# Side-chain edits in a minibinder modelled against Weissella LicB_2

The target was the LicB_2 protein from Weissella, with the sequence: MAEKTIMLACAAGMSTSMLVKKMQDAAKAAGKDYEIFATSTSDVDEKLASSNKPDVVLLGPQVSYMKKEIQAKTDAAGVPLDVINMMDYGMMKGDNVLKTAEALIS

The starting design, a 68-residue minibinder, had the sequence: SNKLLERFMFYAIKALDQALMKEKNIDLAKKIKEEFREFFKKNFPPEYLKYLEKNDKIFDELIELAEQ

Here is the predicted structure of the unmutated complex.
């Protein structure tokens, strides 16, 4: 069972899978036991109600227009939300994205 | 000051993603890479070359994954 669970809400794609992998690598290098995964924005309600409820949600920049809608759901669940920085996504800075998630959990 | 760079880096990756995921077209992906390189060289000053080099590495990694 992971110490914390970090969920990305994005469109599916090879770039999102690579970003998740880079975040997982950064967590492992830092000795952190995190569960990190991506899901569709349409599945956010289901994941927030599940036994694998995330401790933080990060929106992909390509779906940032949904921020208000997703924020209402995460607020109701008591889960913090932020949008992934475009530069961090575009440059696959998994360590920076992980730091963003960690700052929100604290 | 970095907003154009941020948008370029993000949309470059998304264009490659579409070519690789939806069309599974490696040749198109390589053409997209070269077009983005040419655009970058024309529109960004030479001190930004480090960002182009990182972008090239990311593009190559994505293409390699798609070829597997």
């Amino acid at each position: 069972m992971a110490e914390k669970t970090i969920m990305l809400a994005c469109a599916a794609g090879m770039s999102t899978s690579m970003l998740v992998k880079k975040m997982q690598d950064a967590a492992k290098a830092a000795g952190k036991d995190y569960e990190i995964f991506a899901t569709s924005t349409s599945d956010v309600d289901e994941k927030l109600a599940s036994s694998n409820k995330p401790d933080v949600v990060l929106l992909g920049p390509q779906v940032s227009y949904m921020k208000k809608e997703i924020q209402a759901k995460t607020d109701a669940a008591g889960v913090p939300l932020d949008v992934i920085n475009m530069m961090d996504y575009g440059m696959m800075k998994g360590d920076n994205v992980l730091k963003t998630a960690e700052a929100l959990i604290s | 000051s970095n907003k154009l760079l941020e948008r370029f880096m993000f949309y470059a990756i998304k264009a490659l993603d579409q070519a690789l995921m939806k069309e599974k077209n490696i040749d198109l992906a390589k053409k997209i890479k070269e077009e983005f390189r040419e655009f970058f060289k024309k529109n960004f000053p030479p001190e930004y070359l480090k960002y182009l080099e990182k972008n090239d590495k990311i593009f190559d990694e994505l293409i390699e994954l798609a070829e597997q």

All structures and outcomes described here were computed, so each verdict reflects a predicted interface and not a measured affinity.

Step 1. The binder edits Asp17Lys and Leu62Val ranked far worse than the starting design, which remained the running best. In helix 1, Asp17 had hydrogen-bonded to the backbone of target Met14 and Ser15 and to the Ser15 side chain, while Leu62 in helix 3 lay against target Met14 and Met18. The variant could not be placed reliably. Lysine cannot accept hydrogen bonds as a carboxylate does, a plausible cause, although the shorter valine may also have contributed.

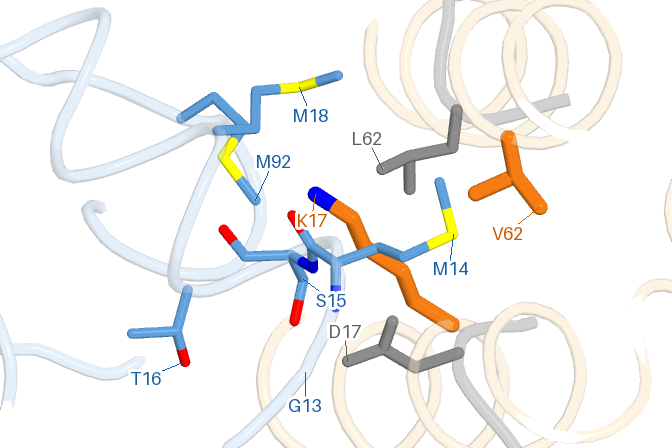
Asp17Lys and Leu62Val laid onto the earlier pose near target Met14, Ser15 and Met18, with old side chains gray, new ones orange and target residues blue. In every panel, a dashed line is a polar contact in that particular model; the description keeps to bonds found in a majority of the models.

Step 2. Glu6Ile with Phe10Met, both in helix 1, was predicted to weaken binding. Binder Glu6 had touched target Met87, and the Phe10 ring had rested among target Pro61, Gln62, Met86 and Tyr89. No dependable binding mode emerged. A flexible methionine may fill that site less well than a flat ring, but its effect was not isolated.

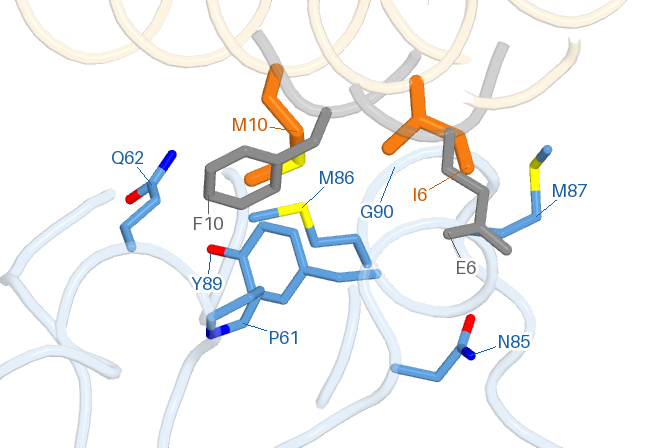
Phe10Met and Glu6Ile with target Pro61, Gln62, Met86, Met87 and Tyr89.

Step 3. The pair Leu20Tyr and Leu62Arg was strongly disfavored by the calculation. These binder leucines, from helices 1 and 3, had both met target Met14, with Leu62 also reaching Met18. The new complex was too uncertain to interpret, but a bulky phenol and a charged guanidinium probably suited this nonpolar patch poorly.

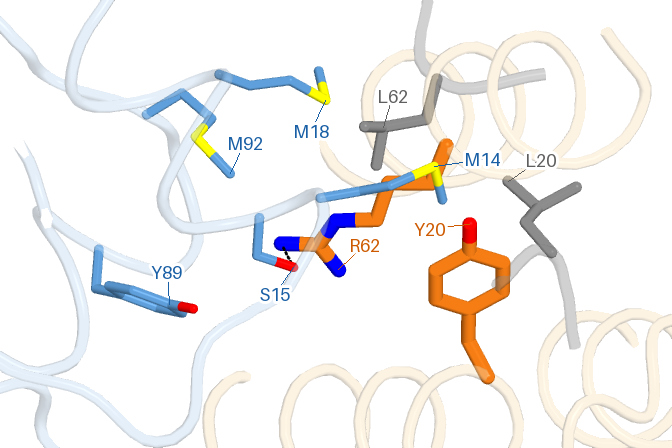
Leu62Arg and Leu20Tyr near target Met14, Ser15 and Met18.

Step 4. Combining Phe10Arg with Glu61Leu was expected to reduce affinity sharply. The binder gave up both the ring beside target Pro61 and Met86 and the salt bridge from Glu61, in helix 3, to target Lys22. Either loss might explain why the model found no convincing arrangement.

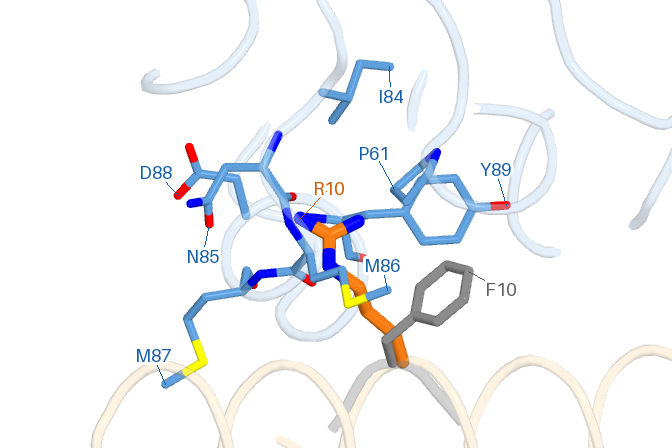
Phe10Arg, superimposed on the earlier pose, beside target Pro61, Met86 and Tyr89.

Step 5. With Glu6Met and Met9Trp, the design ranked far worse. Both original helix 1 residues had contacted target Met87, and binder Met9 also lay on target Met91. The variant's position was unresolved. A rigid indole may have been hard to fit against those methionines, though the edit at position 6 could share responsibility.

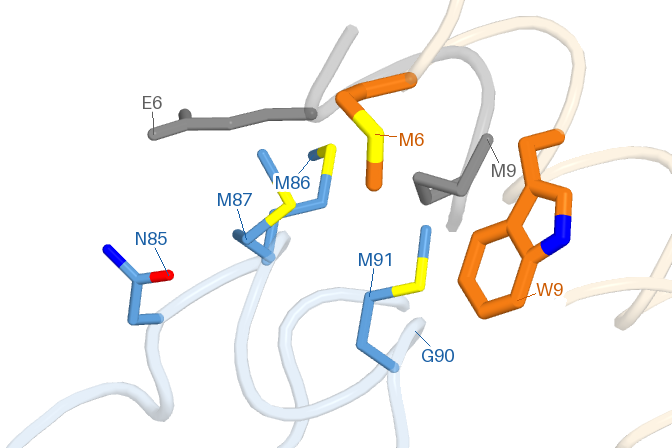
Glu6Met and Met9Trp alongside target Met86, Met87, Gly90 and Met91.

Step 6. Glu6Ile, this time with Asn55Met, was disfavored by the calculation. Binder Ile6 reached target Met86 as well as Met87, whereas Met55 in helix 3 only grazed the target, much as the asparagine had. Elsewhere, binder Leu5 and Met9 lost target Met87, and binder Leu65 replaced Ala66 against target Met14. Packing was thus redistributed, without an obvious reason for the decline.

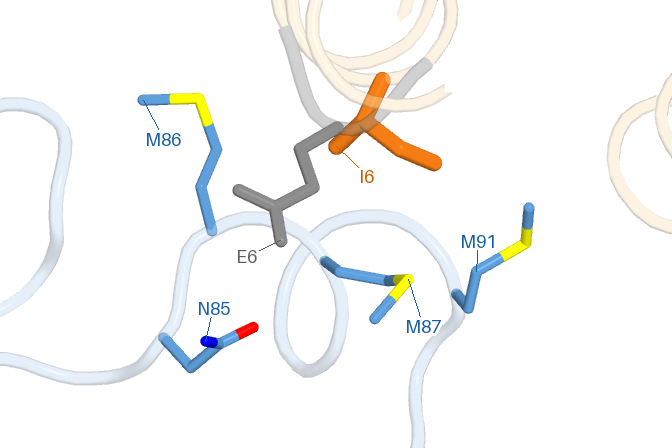
Glu6Ile with target Asn85, Met86, Met87 and Met91.

Step 7. Met9Tyr and Ile58Glu together were predicted to weaken binding greatly. Binder Ile58, in helix 3, had sat against target Met91 and Met92, sharing Met91 with binder Met9. No trustworthy complex was obtained. Burying a carboxylate among methionines costs hydration without supplying a countercharge, which offers one explanation, although the tyrosine may have added to the penalty.

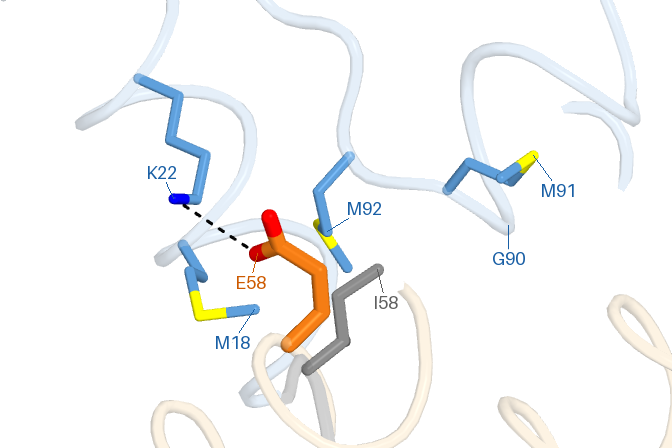
Ile58Glu among target Met18, Lys22, Met91 and Met92.

Step 8. Met9Val with Phe10Tyr left the ranking essentially unchanged, and the starting design remained the running best. Binder Val9 still touched target Met87 and Met91. Tyr10 preserved the ring's contacts and added a hydrogen bond to the backbone of target Gln62, while binder Tyr11 came against target Met86. These conservative edits appeared to be tolerated as a pair, but the added contacts brought no net gain.

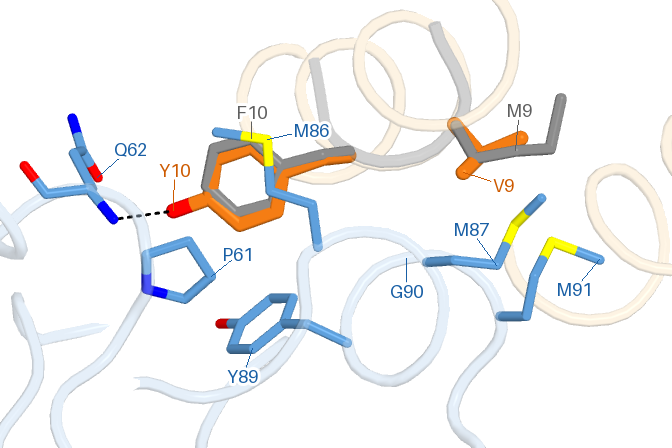
Phe10Tyr and Met9Val near target Pro61, Gln62, Met86, Met87 and Met91.

Step 9. The variant carrying Glu6His and Ile58Leu ranked worse. Each new side chain kept its predecessor's partners, target Met87 for His6 and target Met91 and Met92 for Leu58. Binder Ile13, in helix 1, moved from target Gly90 to Tyr89. That shift may indicate an altered fit, but the contacts did not clearly explain the result.

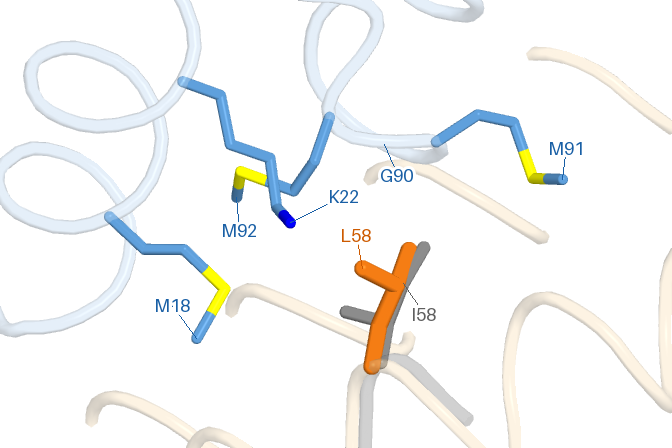
Ile58Leu beside target Met18, Gly90, Met91 and Met92.

Step 10. Asp17Ile and Ala66Phe were heavily disfavored by the calculation. Isoleucine could not reproduce the hydrogen bonds from binder Asp17 to target Met14 and Ser15, and phenylalanine put a large ring where Ala66, near the end of helix 3, had touched target Met14. With no reliable geometry for the variant, lost polar bonding and crowding both remained possible causes.

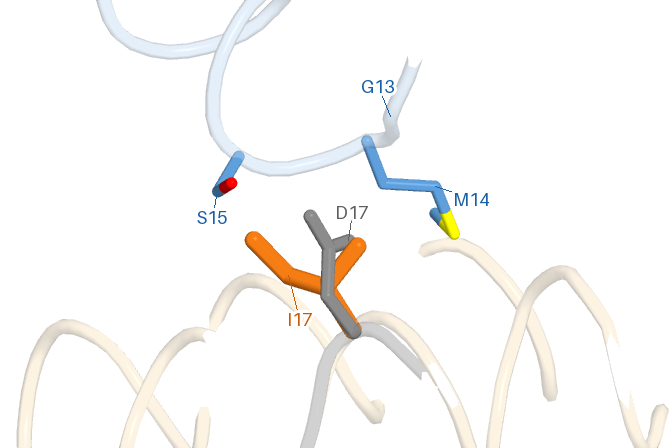
Asp17Ile, overlaid on the earlier pose, with target Gly13, Met14 and Ser15.

Step 11. For Met9Arg with Leu62Phe, a large reduction in affinity was expected. The first edit introduced charge where the binder had faced target Met87 and Met91, and the second enlarged the side chain facing target Met14 and Met18. The model did not settle on a binding mode, perhaps because one patch was mismatched in polarity and the other in shape.

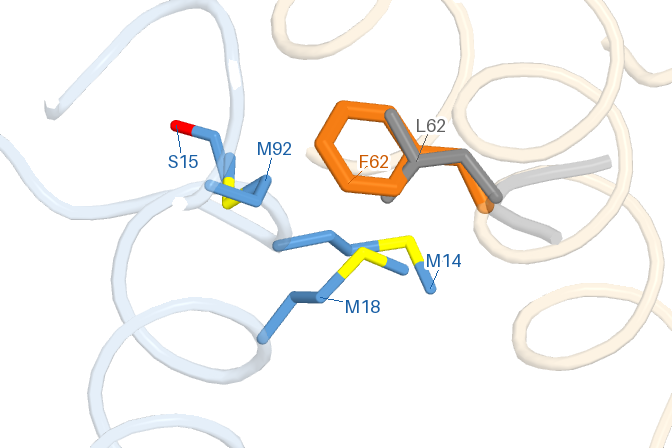
Leu62Phe with target Met14, Ser15, Met18 and Met92.

Step 12. Met9Tyr paired with Leu65Trp was predicted to weaken binding. Binder Tyr9 added target Gly90 to its partners. In helix 3, Leu65 had only brushed target Met14 and Met18, whereas Trp65 engaged both, along with target Ser17 and Lys21. However, binder Phe10, Ile13 and Ala66 lost target Tyr89, Gly90 and Met14, respectively. The larger rings may have gained their contacts at their neighbors' expense.

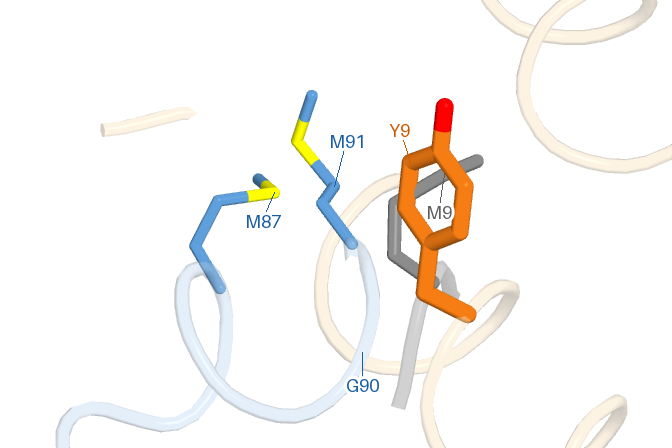
Met9Tyr next to target Met87, Gly90 and Met91.

Step 13. Introducing Ile13Tyr and Asp17Met made the design rank far worse. Binder Ile13 had lain on target Gly90, where the lack of a side chain permits a close approach that tyrosine might obstruct. Methionine removed the carboxylate that bonded to target Met14 and Ser15. As with the earlier Asp17 replacements, no credible pose was found, suggesting that those bonds helped to locate the binder.

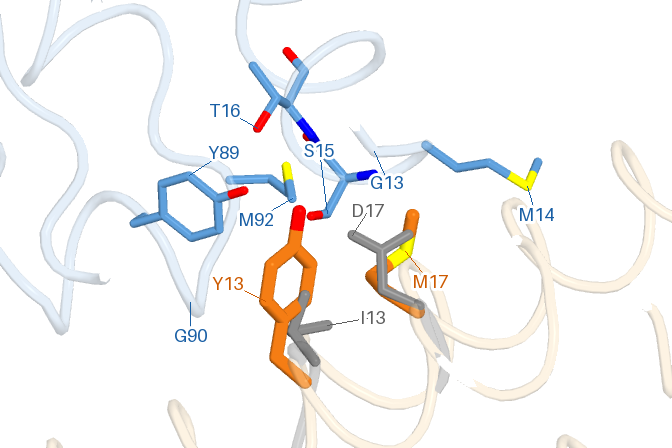
Asp17Met and Ile13Tyr, placed on the earlier pose, near target Met14, Ser15, Tyr89 and Gly90.

Step 14. Phe10Leu with Ala66Val was strongly disfavored by the calculation. Both binder positions stayed hydrophobic, but leucine offered less surface to target Pro61, Gln62, Met86 and Tyr89, and valine added branching beside target Met14. The variant's placement was doubtful. Nonpolar character alone was apparently insufficient at one or both sites.

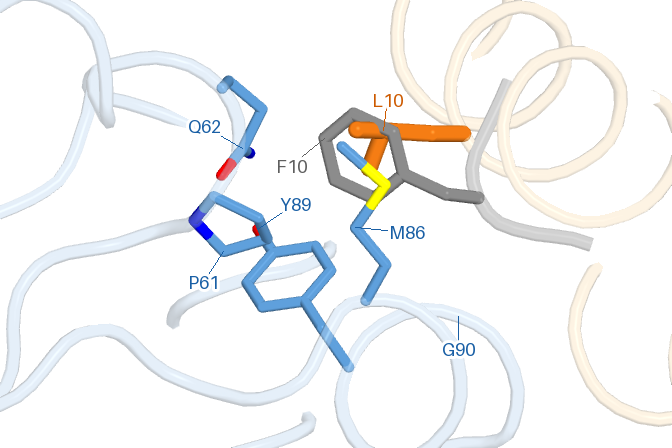
Phe10Leu among target Pro61, Gln62, Met86 and Tyr89.

Step 15. The helix 1 edits Met9Tyr and Lys14Tyr were expected to reduce affinity. Binder Tyr9 touched target Gly90 and Met91 but not Met87. Binder Lys14 had leaned on target Tyr89, whereas Tyr14 found no lasting partner, and binder Met21 exchanged target Ala12 for Met14. Tyrosine at position 9 again accompanied a decline, hinting at excess bulk, though it was never tested alone.

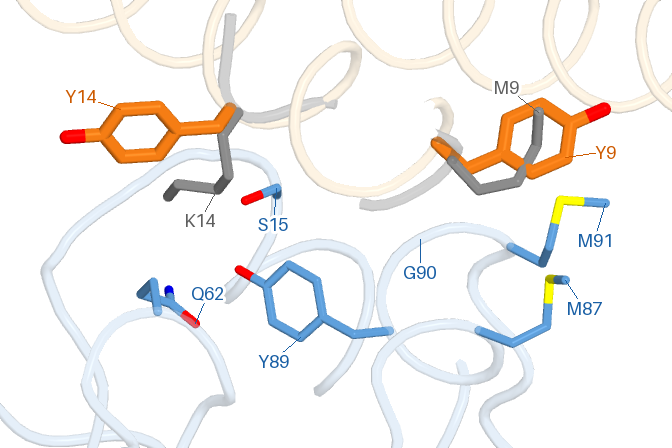
Met9Tyr and Lys14Tyr with target Met87, Tyr89, Gly90 and Met91.

Step 16. Leu5Glu and Leu62Met were predicted to weaken binding substantially. Binder Leu5, early in helix 1, had covered target Met87, and Leu62 had adjoined target Met14 and Met18. The new contacts could not be assigned with confidence. An acid beside a methionine seems unfavorable, but the loss of leucine's branched shape could also have mattered.

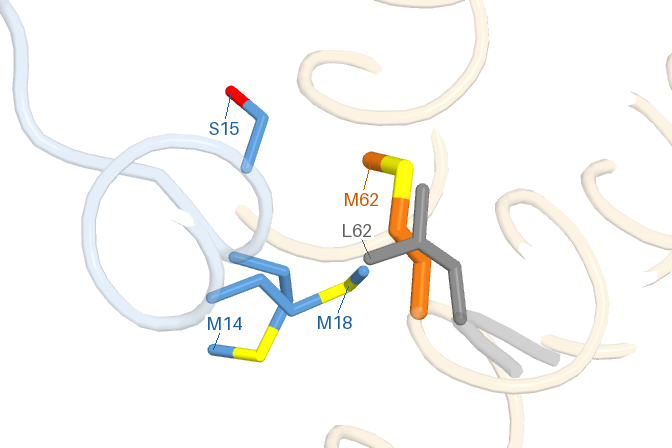
Leu62Met beside target Met14, Ser15 and Met18.

Step 17. The helix 3 edits Asn55Ile and Leu65Met ranked far better, and this variant became the running best. Where Leu65 had scarcely reached the target, Met65 lay against target Met14, Ser17 and Met18. Asn55 had skimmed target Met91, and Ile55 made no persistent target contact. Binder Glu6 gained target Met86, while binder Met9, Phe10 and Met21 lost target Met87, Tyr89 and Ala12, respectively. Methionine plausibly supplied reach without tryptophan's bulk, but an indirect contribution from Ile55 could not be excluded.

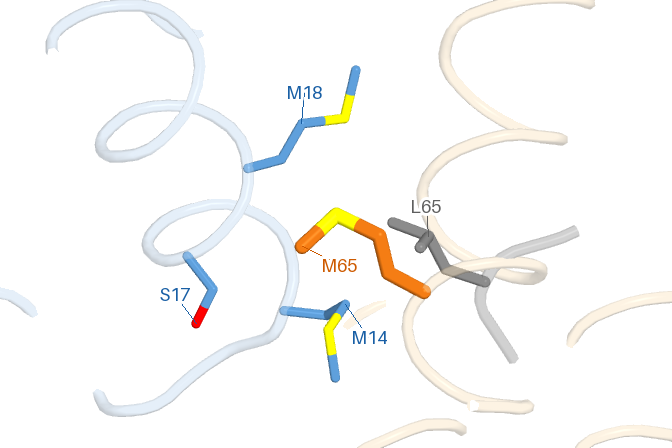
Leu65Met with target Met14, Ser17 and Met18.

Step 18. Glu6Ala and Met21Val, added to that design, were favored by the calculation and carried forward into the running best. Binder Ala6 retained target Met86 and Met87, while Val21, farther along helix 1, kept target Gly13 but released Met14. No added contact explained the gain. Alanine may have helped by removing charge beside the methionines or by stabilizing the helix, although its effect was not separated from the valine's.

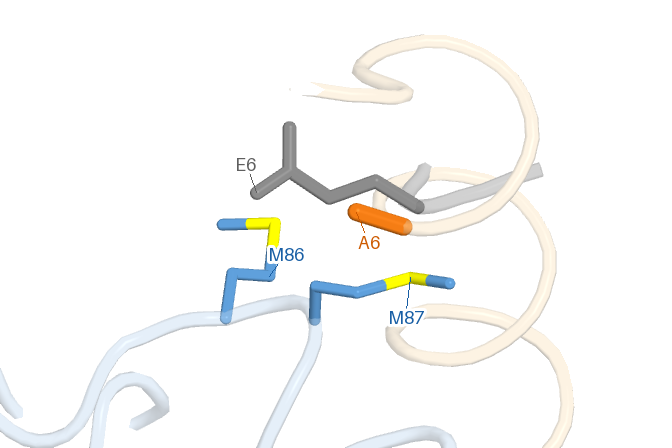
Glu6Ala next to target Met86 and Met87.

Step 19. Phe10Trp with Leu62Arg ranked far worse than the updated running best and was not retained. Binder Phe10 had fitted against target Pro61, Gln62 and Met86, and Leu62 against target Met14, Ser15 and Met18. No well-defined complex resulted. As in step 3, arginine probably suited the methionine patch poorly, and the indole may also have been too large for its site.

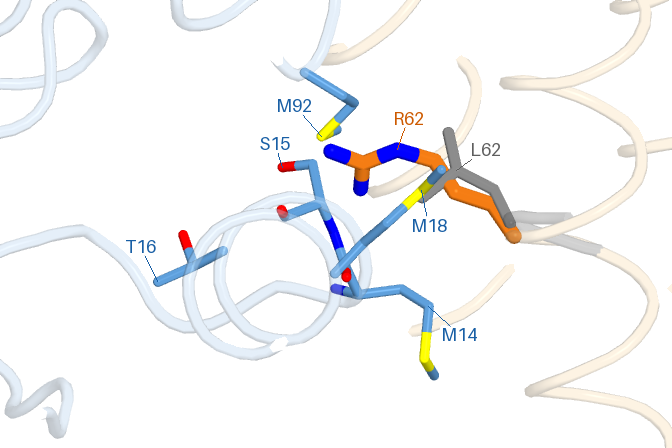
Leu62Arg, superimposed on the earlier pose, near target Met14, Ser15, Met18 and Met92.

The best design overall came from step 18 and carried Glu6Ala, Met21Val, Asn55Ile and Leu65Met. It ranked far better than the starting design, and its interface was predicted with confidence.

Its sequence was: SNKLLARFMFYAIKALDQALVKEKNIDLAKKIKEEFREFFKKNFPPEYLKYLEKIDKIFDELIEMAEQ

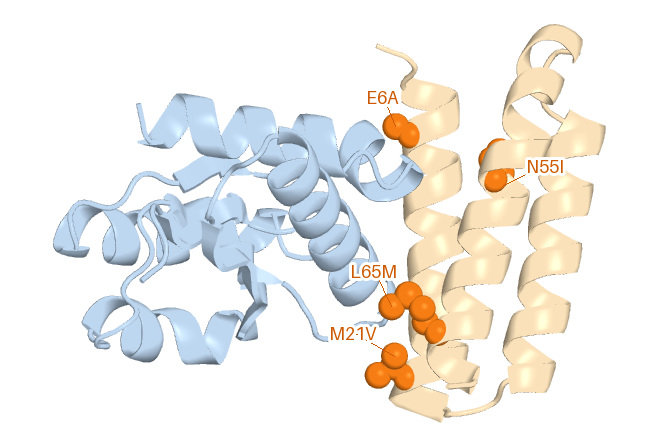
The final complex, with the target pale blue, the binder pale orange and side chains that differ from the start as orange spheres.

Taken together, the predictions favored a binder that covered the target's methionine-rich surface with moderately sized nonpolar side chains while keeping specific polar anchors. On helix 1, this meant aspartate at position 17 to hydrogen-bond with target Met14 and Ser15, and phenylalanine at 10 against target Pro61, Gln62 and Met86, with tyrosine apparently tolerated. Binder Leu5, Ala6, Met9 and Ile13 covered target Met86, Met87, Gly90 and Met91, and Val21 met target Gly13.

On helix 3, the favored arrangement placed Ile58 against target Met18, Met91 and Met92, Leu62 against target Met14, Ser15 and Met18, and a flexible Met65 across target Met14, Ser17 and Met18. Binder Glu61 supplied a salt bridge to target Lys22. Binder Lys54 touched target Met91 but lay near the like charge of target Lys93, a possible liability that went untested.

The calculation disfavored every variant that replaced binder Asp17 or Leu62, removed the aromatic ring at 10, put a large ring at 9, or introduced charge at 5, 9, 10, 58 or 62. Because all edits came in pairs, these preferences remain inferences, but they suggest that predicted affinity depended more on matching shape and polarity than on adding bulk or contacts.